# Fitting a nanobody to an acidic, partly hydrophobic surface

How does a binder grip a surface where carboxylates sit beside aromatic rings? Charged groups need water or polar partners, while nonpolar groups are better off buried. Our target, the cysteine-rich CPCC protein from Bacillales, poses both demands across a patch of helices and loops.

Target sequence: MQNLCLVCGYGQLYEPPVDERGISSDEICPCCGFHYGLDDDDIRDGMNVYEKWREDWISGGCLWFSEGRKPPEDWNPVRQLQGASGSLSENKK

Starting nanobody: QVQLVESGGGLVQAEGSLRLSCLVSGDIPKLYRMGWYRQAPGKQREFVARILYSDTTFYADSVRGRFTISKDNSKKTLYLQMGSLQPEDTAVYYCRLDQSSDYWGQGTQVTVSS

Folding the sequences together gives this model.
């Protein structure tokens, strides 16, 4: 199974971003920079922190975040978002 | 090298106000994502406020309505306006920049006396 980033749709996280008990990993997504366990601790009222971070990442030009983990050779952020759009929308619920 | 330096902390009476600043030095053309965190003695560090590239803001419930985060890209500075301060707000406040790497300042002490 893919470990899919809930923000940007990057599919190769080392760990599931949130486990079955609802506990966030400590992983920083190398693609968008979202830090699970840190950037998701302000969620409230059905608040969609992942959607707001996604919008912000897109507005900044979909830049690859990490200096240490390189993007996949054929990485395309638009295609990544399009391929993941259904899954990202469902995680909102 | 990127450095974050907090200032503006100090001792203040309950119900008082303070404004924290965090100056970013180094080759950063535009501030990306920034935030404030705090750590009280004997407690874990906790989130206070965050501002994203688009100026979207987030606040911890404990400070919502009392604190305002903002940034000034021309001055490379992050701000936290703190109002209606209570003794429970006493902590070291840390500035964070999330930009290609995760950068933290060394902290500034805020002490709220009753």
């Amino acid at each position: 199974m893919q470990n899919l980033c809930l923000v940007c749709g990057y599919g190769q996280l080392y760990e599931p971003p949130v486990d079955e008990r609802g506990i966030s990993s400590d992983e920083i997504c190398p693609c968008c920079g979202f830090h699970y366990g840190l950037d998701d601790d302000d969620i409230r009222d059905g608040m969609n922190v992942y959607e707001k971070w996604r919008e912000d990442w897109i507005s900044g030009g979909c830049l690859w975040f990490s200096e240490g983990r390189k993007p996949p050779e054929d990485w395309n952020p638009v295609r990544q978002l399009q391929g993941a759009s259904g899954s990202l929308s469902e995680n909102k619920k | 090298q990127v450095q974050l330096v907090e200032s503006g902390g100090g001792l203040v009476q309950a119900e008082g106000s303070l404004r924290l600043s965090c100056l970013v030095s180094g080759d950063i053309p535009k501030l990306y994502r920034m935030g404030w965190y705090r750590q009280a003695p004997g407690k874990q560090r906790e989130f206070v406020a965050r501002i994203l590239y688009s100026d979207t803001t987030f606040y911890a419930d404990s400070v919502r309505g009392r604190f305002t985060i903002s940034k000034d890209n021309s001055k490379k500075t992050l701000y936290l306006q703190m109002g209606s301060l209570q003794p429970e707000d006493t902590a070291v406040y840390y500035c964070r920049l999330d930009q290609s790497s995760d950068y933290w300042g060394q902290g500034t002490q805020v002490t709220v006396s009753s």

Nothing here is measured in a laboratory: the structures are computed, and each effect is judged from the predicted interface. Numbering runs sequentially along each chain, without an antibody scheme. Every swap is in the binder, and each mutant is compared with the baseline, the best design so far.

## L to F at position 52

Binder L52, in CDR2, rests against target W53 and D56 on a helix. What happens when it becomes an aromatic ring?

Prediction: Predicted binding is weaker, and leucine stays. The mutant has no reliable docked position, but the larger, rigid ring may fit poorly here.

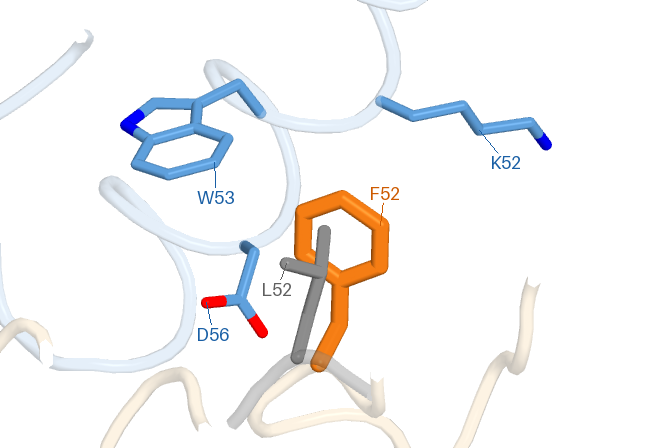
L to F at position 52, with the old side chain gray, the new one orange, and target K52, W53 and D56 blue. In every panel, a dashed line is a polar contact in that particular model; the text goes by what most predictions agree on, which may be fewer bonds.

## Y to T at position 59, Q to R at position 99

Binder Y59 in CDR2 only grazes target D42, as Q99 in CDR3 does target F65. Do such marginal positions matter?

Prediction: The pair is computed to be unfavorable and is dropped. The complex becomes uncertain, and the faint original contacts do not explain why.

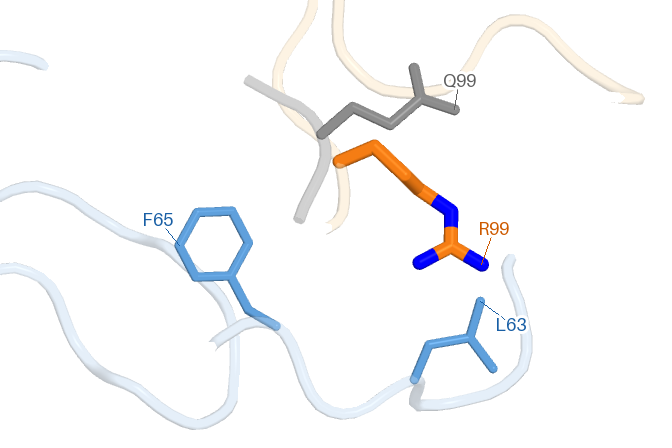
Q to R at position 99, near target L63 and F65.

## L to A at position 52, Y to I at position 53

Binder L52 meets target W53 and D56. Its neighbor Y53 covers target G60 and hydrogen-bonds through its backbone to D56. How do two smaller side chains fare?

Prediction: Predicted affinity decreases, so the baseline stands. No clear binding mode emerges. Lost packing is a plausible cause, though either swap could be responsible.

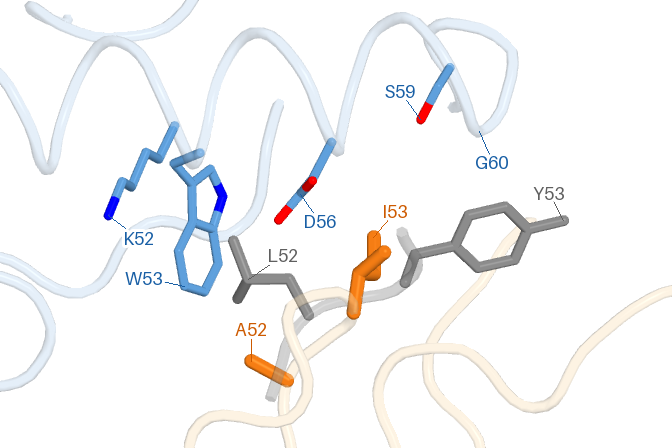
L to A at position 52 and Y to I at position 53, with target W53, D56 and G60.

## P to S at position 29

Binder P29, in CDR1, has no consistent contact with the target. What does a flexible, polar serine do there?

Prediction: Predicted binding is reduced, and proline is kept. The docking is unresolved and contacts offer no explanation; perhaps proline helps shape the loop.

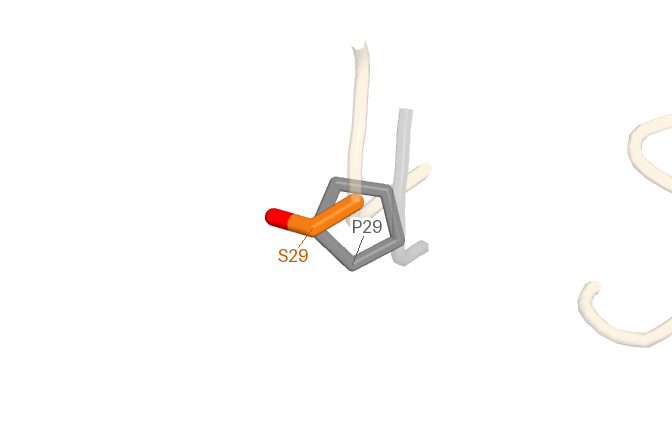
P to S at position 29, with no target residue close enough to draw.

## Y to R at position 53

Binder Y53 lies over target G60, its backbone bonded to target D56. How does a positive charge fare near that acid?

Prediction: Predicted binding weakens, so tyrosine remains. The new contacts are uncertain. A flat ring may cover the surface at glycine better than a flexible, charged chain.

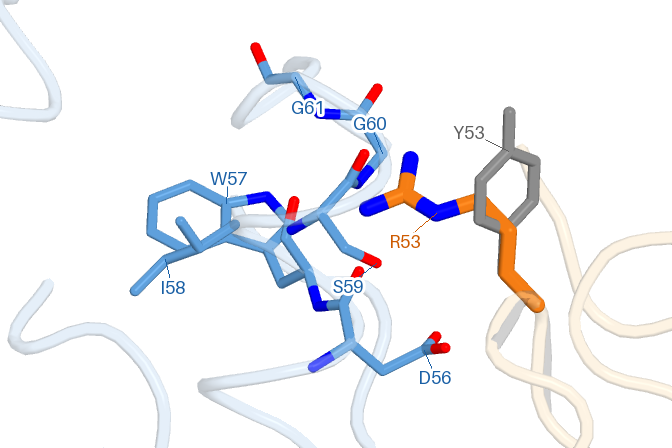
Y to R at position 53, laid onto the earlier design's pose, with target D56, S59 and G60.

## R to Y at position 50, Y to M at position 59

Binder R50 in CDR2 forms a salt bridge with target D39, hydrogen-bonds to the target L38 backbone and touches target W53. Binder Y59 skims target D42. What follows from replacing both?

Prediction: The combination is computed to be unfavorable and is set aside. With no dependable structure, we cannot separate lost polar contacts from poor ring fit or an effect of methionine.

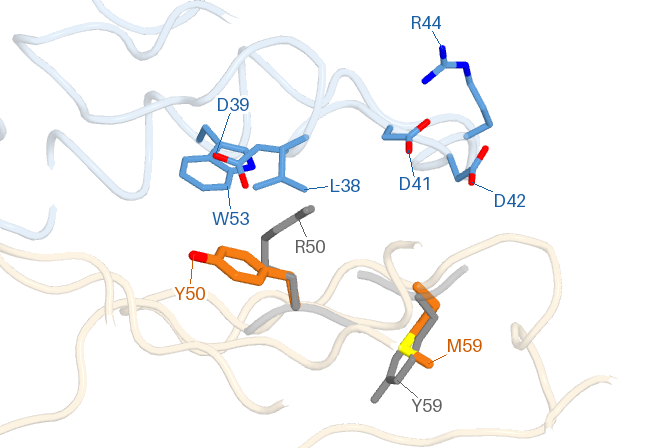
R to Y at position 50 and Y to M at position 59, with target L38, D39, D42 and W53.

## F to W at position 58

Binder F58, in CDR2, sits against target D42, M47 and K52. Does a larger ring make a difference?

Prediction: Predicted binding is essentially unchanged, and the baseline keeps phenylalanine. Tryptophan meets target V49 and K52, apparently trading one set of contacts for a comparable one.

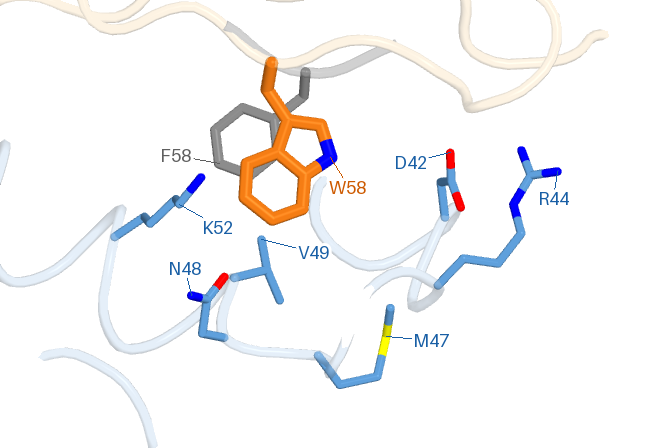
F to W at position 58, among target D42, M47, V49 and K52.

## S to A at position 54, S to G at position 100

Binder S54 in CDR2 hydrogen-bonds to target D56 through both side chain and backbone. Binder S100 in CDR3 bonds to target E67. What happens without the two hydroxyls?

Prediction: Predicted binding is stronger, and this mutant becomes the baseline. Binder A54 keeps the backbone bond and nestles against target D56 and S59, while G100 only brushes target I28 and F65.

The whole nanobody shifts. Its R33 exchanges the target C32 backbone and D56 for the G33 backbone and D39. Binder Y53 reaches target L63, and binder Y37 leaves target L38. The gain may come from this reseating, and neither swap can claim it alone.

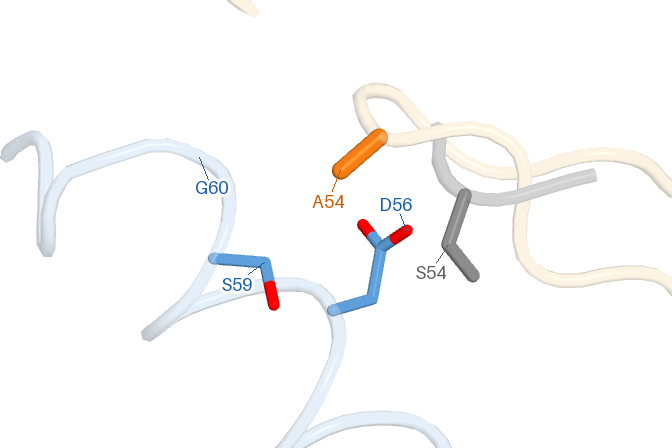
S to A at position 54, beside target D56, S59 and G60.

## L to T at position 31

Binder L31, in CDR1, leans on the target loop residues L63 and F65. How does a smaller, polar residue suit them?

Prediction: Predicted affinity increases, and T31 is carried forward. Threonine retains both contacts and adds a hydrogen bond to the target F65 backbone, which may help in this setting.

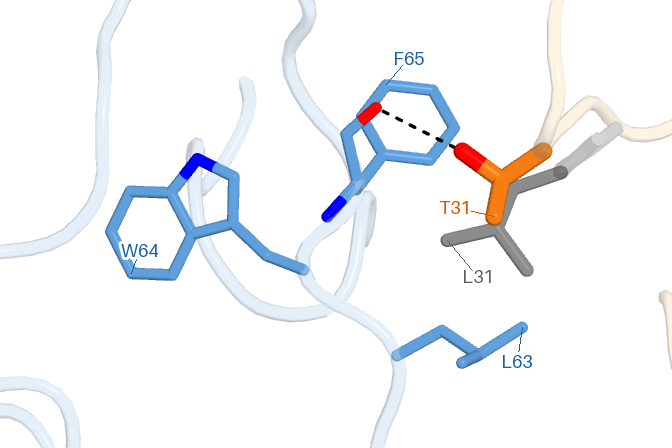
L to T at position 31, with target L63, W64 and F65.

## P to V at position 29, A to G at position 54

Binder P29 now just reaches target E67. Binder A54 touches target D56 and S59 and makes a backbone bond to D56. What is the effect of altering both loops?

Prediction: Predicted binding is far weaker, and neither swap is kept. The binder cannot be placed with confidence. Losing proline's ring and alanine's methyl could loosen the loops and remove packing.

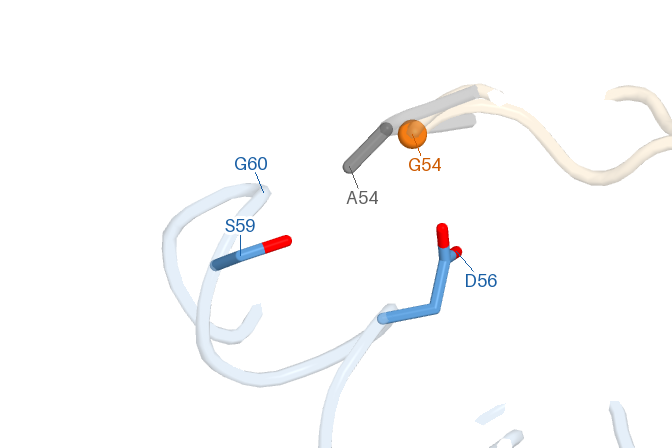
A to G at position 54, near target D56, S59 and G60.

## T to L at position 31, F to W at position 58

Binder T31 contacts target L63 and F65, bonding to the latter's backbone. Binder F58 now sits among target I43, V49, K52 and W53. What does more bulk at both positions do?

Prediction: Predicted binding is reduced, and the baseline holds. Binder L31 retains only packing against target F65, W58 lacks the contact with target W53, and binder Q99 lets go of F65. Any of these losses could contribute.

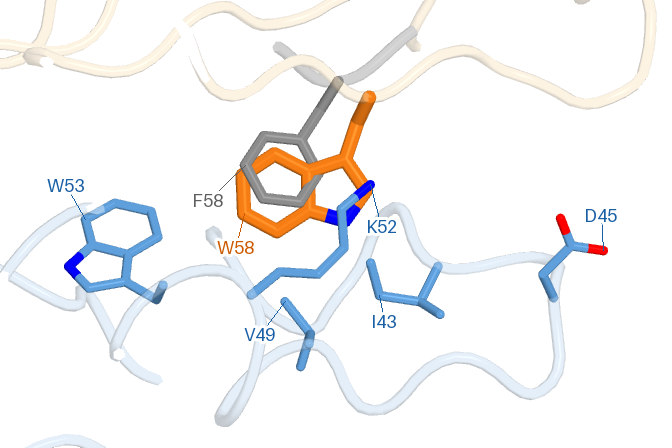
F to W at position 58, with target I43, V49, K52 and W53.

## L to I at position 52, F to Y at position 58

Binder L52 presses on target W53 and D56, and binder F58 on target I43, V49, K52 and W53. Does the interface notice two conservative swaps?

Prediction: Predicted affinity decreases sharply, so both are discarded. No trustworthy complex results. Isoleucine's branch near the backbone or tyrosine's hydroxyl might disturb a close fit.

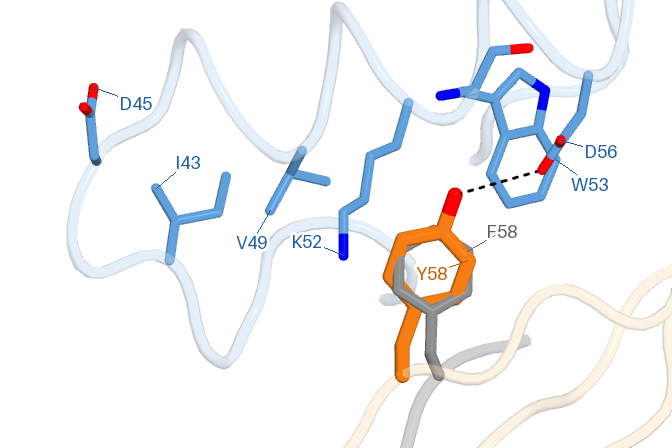
F to Y at position 58, facing target I43, V49, K52 and W53.

## R to L at position 33, F to E at position 58

Binder R33 in CDR1 bonds to the target G33 backbone, pairs with D39 and lies against W53. Binder F58 occupies the patch around target I43 and V49. What if one loses a charge and the other gains one?

Prediction: The mutant is computed to be strongly unfavorable and is not kept. Its docking is uncertain. Leucine cannot make arginine's polar bonds, and glutamate brings negative charge to an acidic target, so both are suspects.

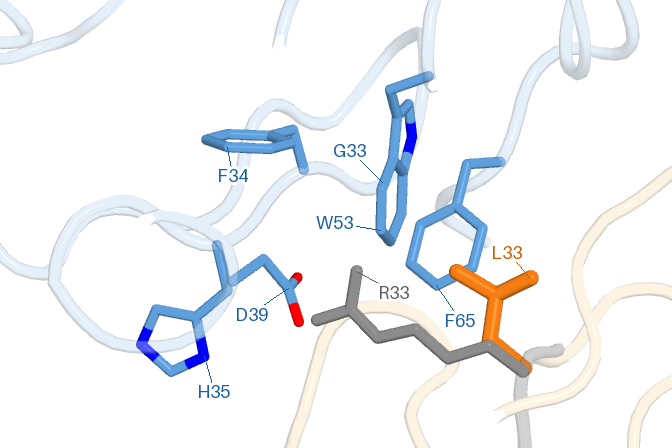
R to L at position 33, with target G33, D39, W53 and F65.

## Q to S at position 99

Binder Q99 now rests on target F65 and hydrogen-bonds to its backbone. What does shortening it do?

Prediction: Predicted binding is about the same, and the baseline retains glutamine. Serine scarcely reaches target F65, and binder T31 also loses its bond there, suggesting that neither hydrogen bond is essential.

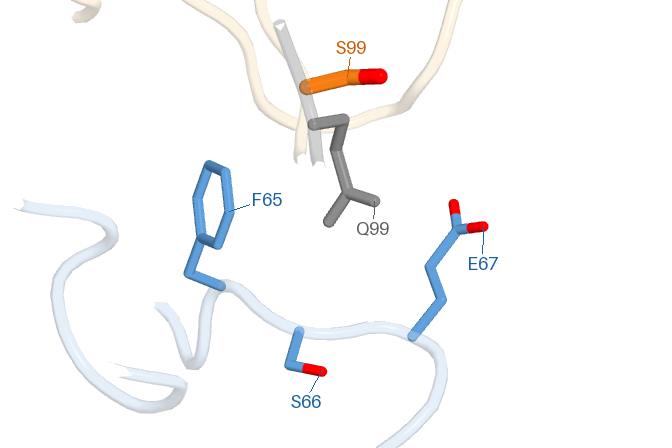
Q to S at position 99, beside target F65, S66 and E67.

## L to K at position 52

Binder L52 touches both the aromatic W53 and the acidic D56 of the target. How does lysine, a hydrocarbon chain with a positive tip, suit that pair?

Prediction: Predicted binding is greatly reduced, and leucine stays. No convincing arrangement is found. Together with the phenylalanine result, this suggests that both leucine's shape and its nonpolar character matter.

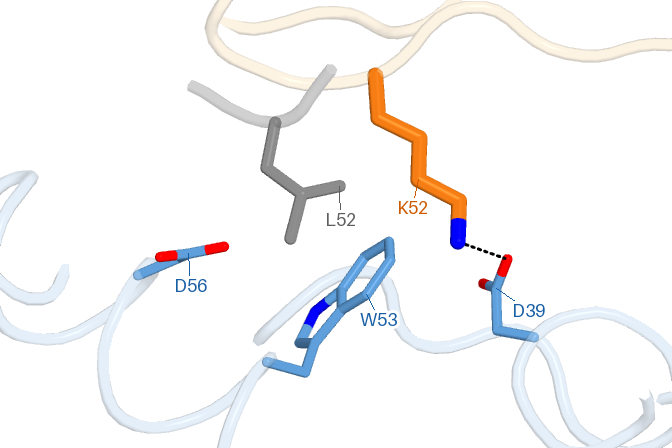
L to K at position 52, with target D39, W53 and D56.

## F to N at position 58, D to L at position 98

Binder F58 covers target I43, V49, K52 and W53, while D98 in CDR3 lightly contacts target F65. What if the first turns polar and the second nonpolar?

Prediction: Predicted affinity decreases, leaving the baseline in place. Binder L98 reaches target W53, but N58 finds no lasting partner. The nanobody shifts: its R33 returns to target C32 and D56, its Y37 regains target L38, and its T31 loses the bond to target F65. The missing ring may have steadied the previous seating, though the two effects are not separated.

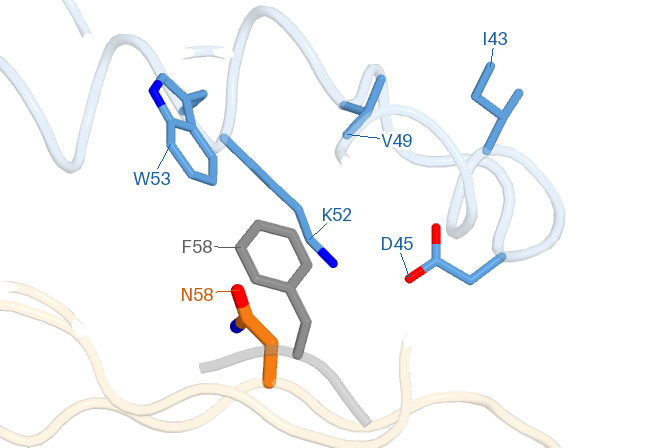
F to N at position 58, near target I43, V49, K52 and W53.

## R to I at position 50, Q to S at position 99

Binder R50 now forms salt bridges with target D39 and D42, and binder Q99 bonds to the target F65 backbone. What happens when both give way to shorter, uncharged residues?

Prediction: Predicted binding is improved, and both swaps enter the baseline. Binder I50 settles against target I43, S99 only grazes target F65, and the binder's framework Y37 gains a hydrogen bond to target D42.

Serine alone was neutral on the same baseline, so isoleucine is the likely source. Burying charges carries a cost in lost hydration, and nonpolar packing with a hydrogen bond nearby may be the better bargain.

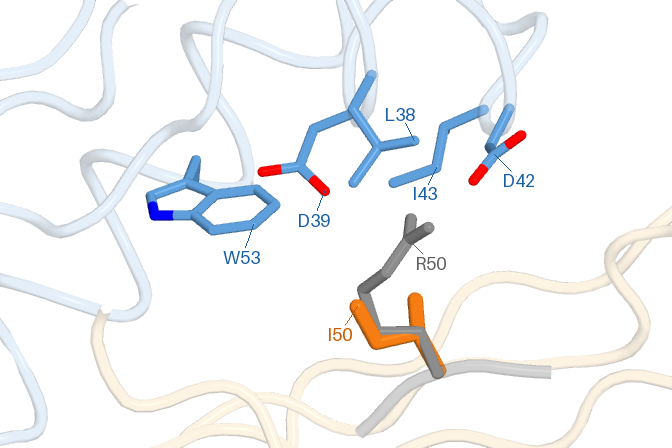
R to I at position 50, among target D39, D42, I43 and W53.

## T to L at position 31

Binder T31 touches target L63 and bonds to the target F65 backbone. How does the original leucine compare on this baseline?

Prediction: Predicted binding is stronger, and leucine is adopted. It gives up the hydrogen bond but lies against both target L63 and F65. The earlier preference has reversed, perhaps because the swaps at positions 50 and 99 alter how CDR1 meets this loop.

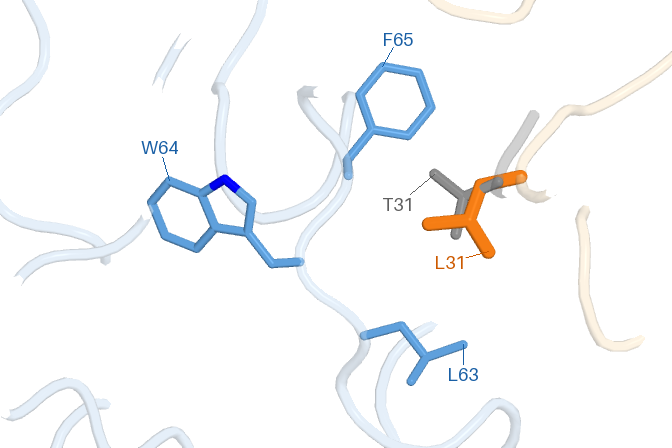
T to L at position 31, facing target L63, W64 and F65.

## What this target wants from a binder

The best design overall: QVQLVESGGGLVQAEGSLRLSCLVSGDIPKLYRMGWYRQAPGKQREFVAIILYADTTFYADSVRGRFTISKDNSKKTLYLQMGSLQPEDTAVYYCRLDSGSDYWGQGTQVTVSS

It carries R to I at position 50, S to A at position 54, Q to S at position 99 and S to G at position 100. Its predicted binding is far stronger than that of the starting nanobody, and its interface is modelled with confidence.

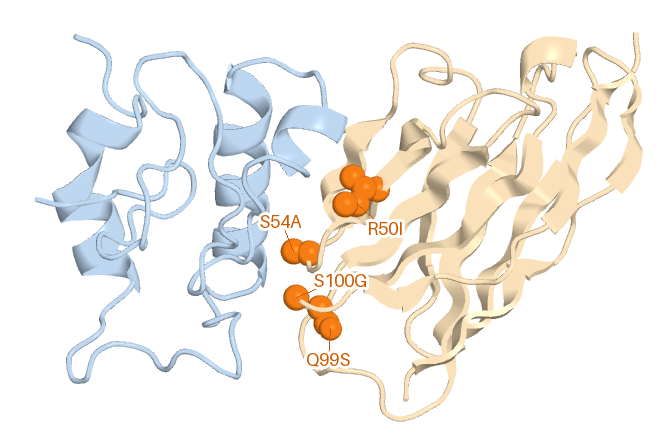
The final complex, with the target pale blue, the binder pale orange, and side chains that differ from the start as orange spheres.

The predictions favor a CDR2 fitted closely to the target helix bearing W53 and D56. Binder residues 53 to 56 hydrogen-bond through their backbones to target D56, joined by the binder T56 side chain. Around this anchor, the preferred binder residues are leucine at 52, tyrosine at 53 and alanine at 54, the last introduced only alongside glycine at 100.

They also favor nonpolar cover for target I43, supplied by binder F47, I50 and F58. Position 58 appears to want an aromatic ring, with phenylalanine the best supported. Polar residues have specific partners: binder R33 bonds to the target G33 backbone while lying against target W53 and F65, and binder Y37 bonds to target D42. At binder position 31 the choice depends on context, with leucine preferred in the final setting.

The predictions argue against phenylalanine or lysine at binder position 52, arginine at 53, and replacing P29. Mutants lacking R33 or the ring at 58 also fare worse, although each carries a second swap. Despite the site's acidity, the predictions favor close packing and well-placed hydrogen bonds over added positive charge.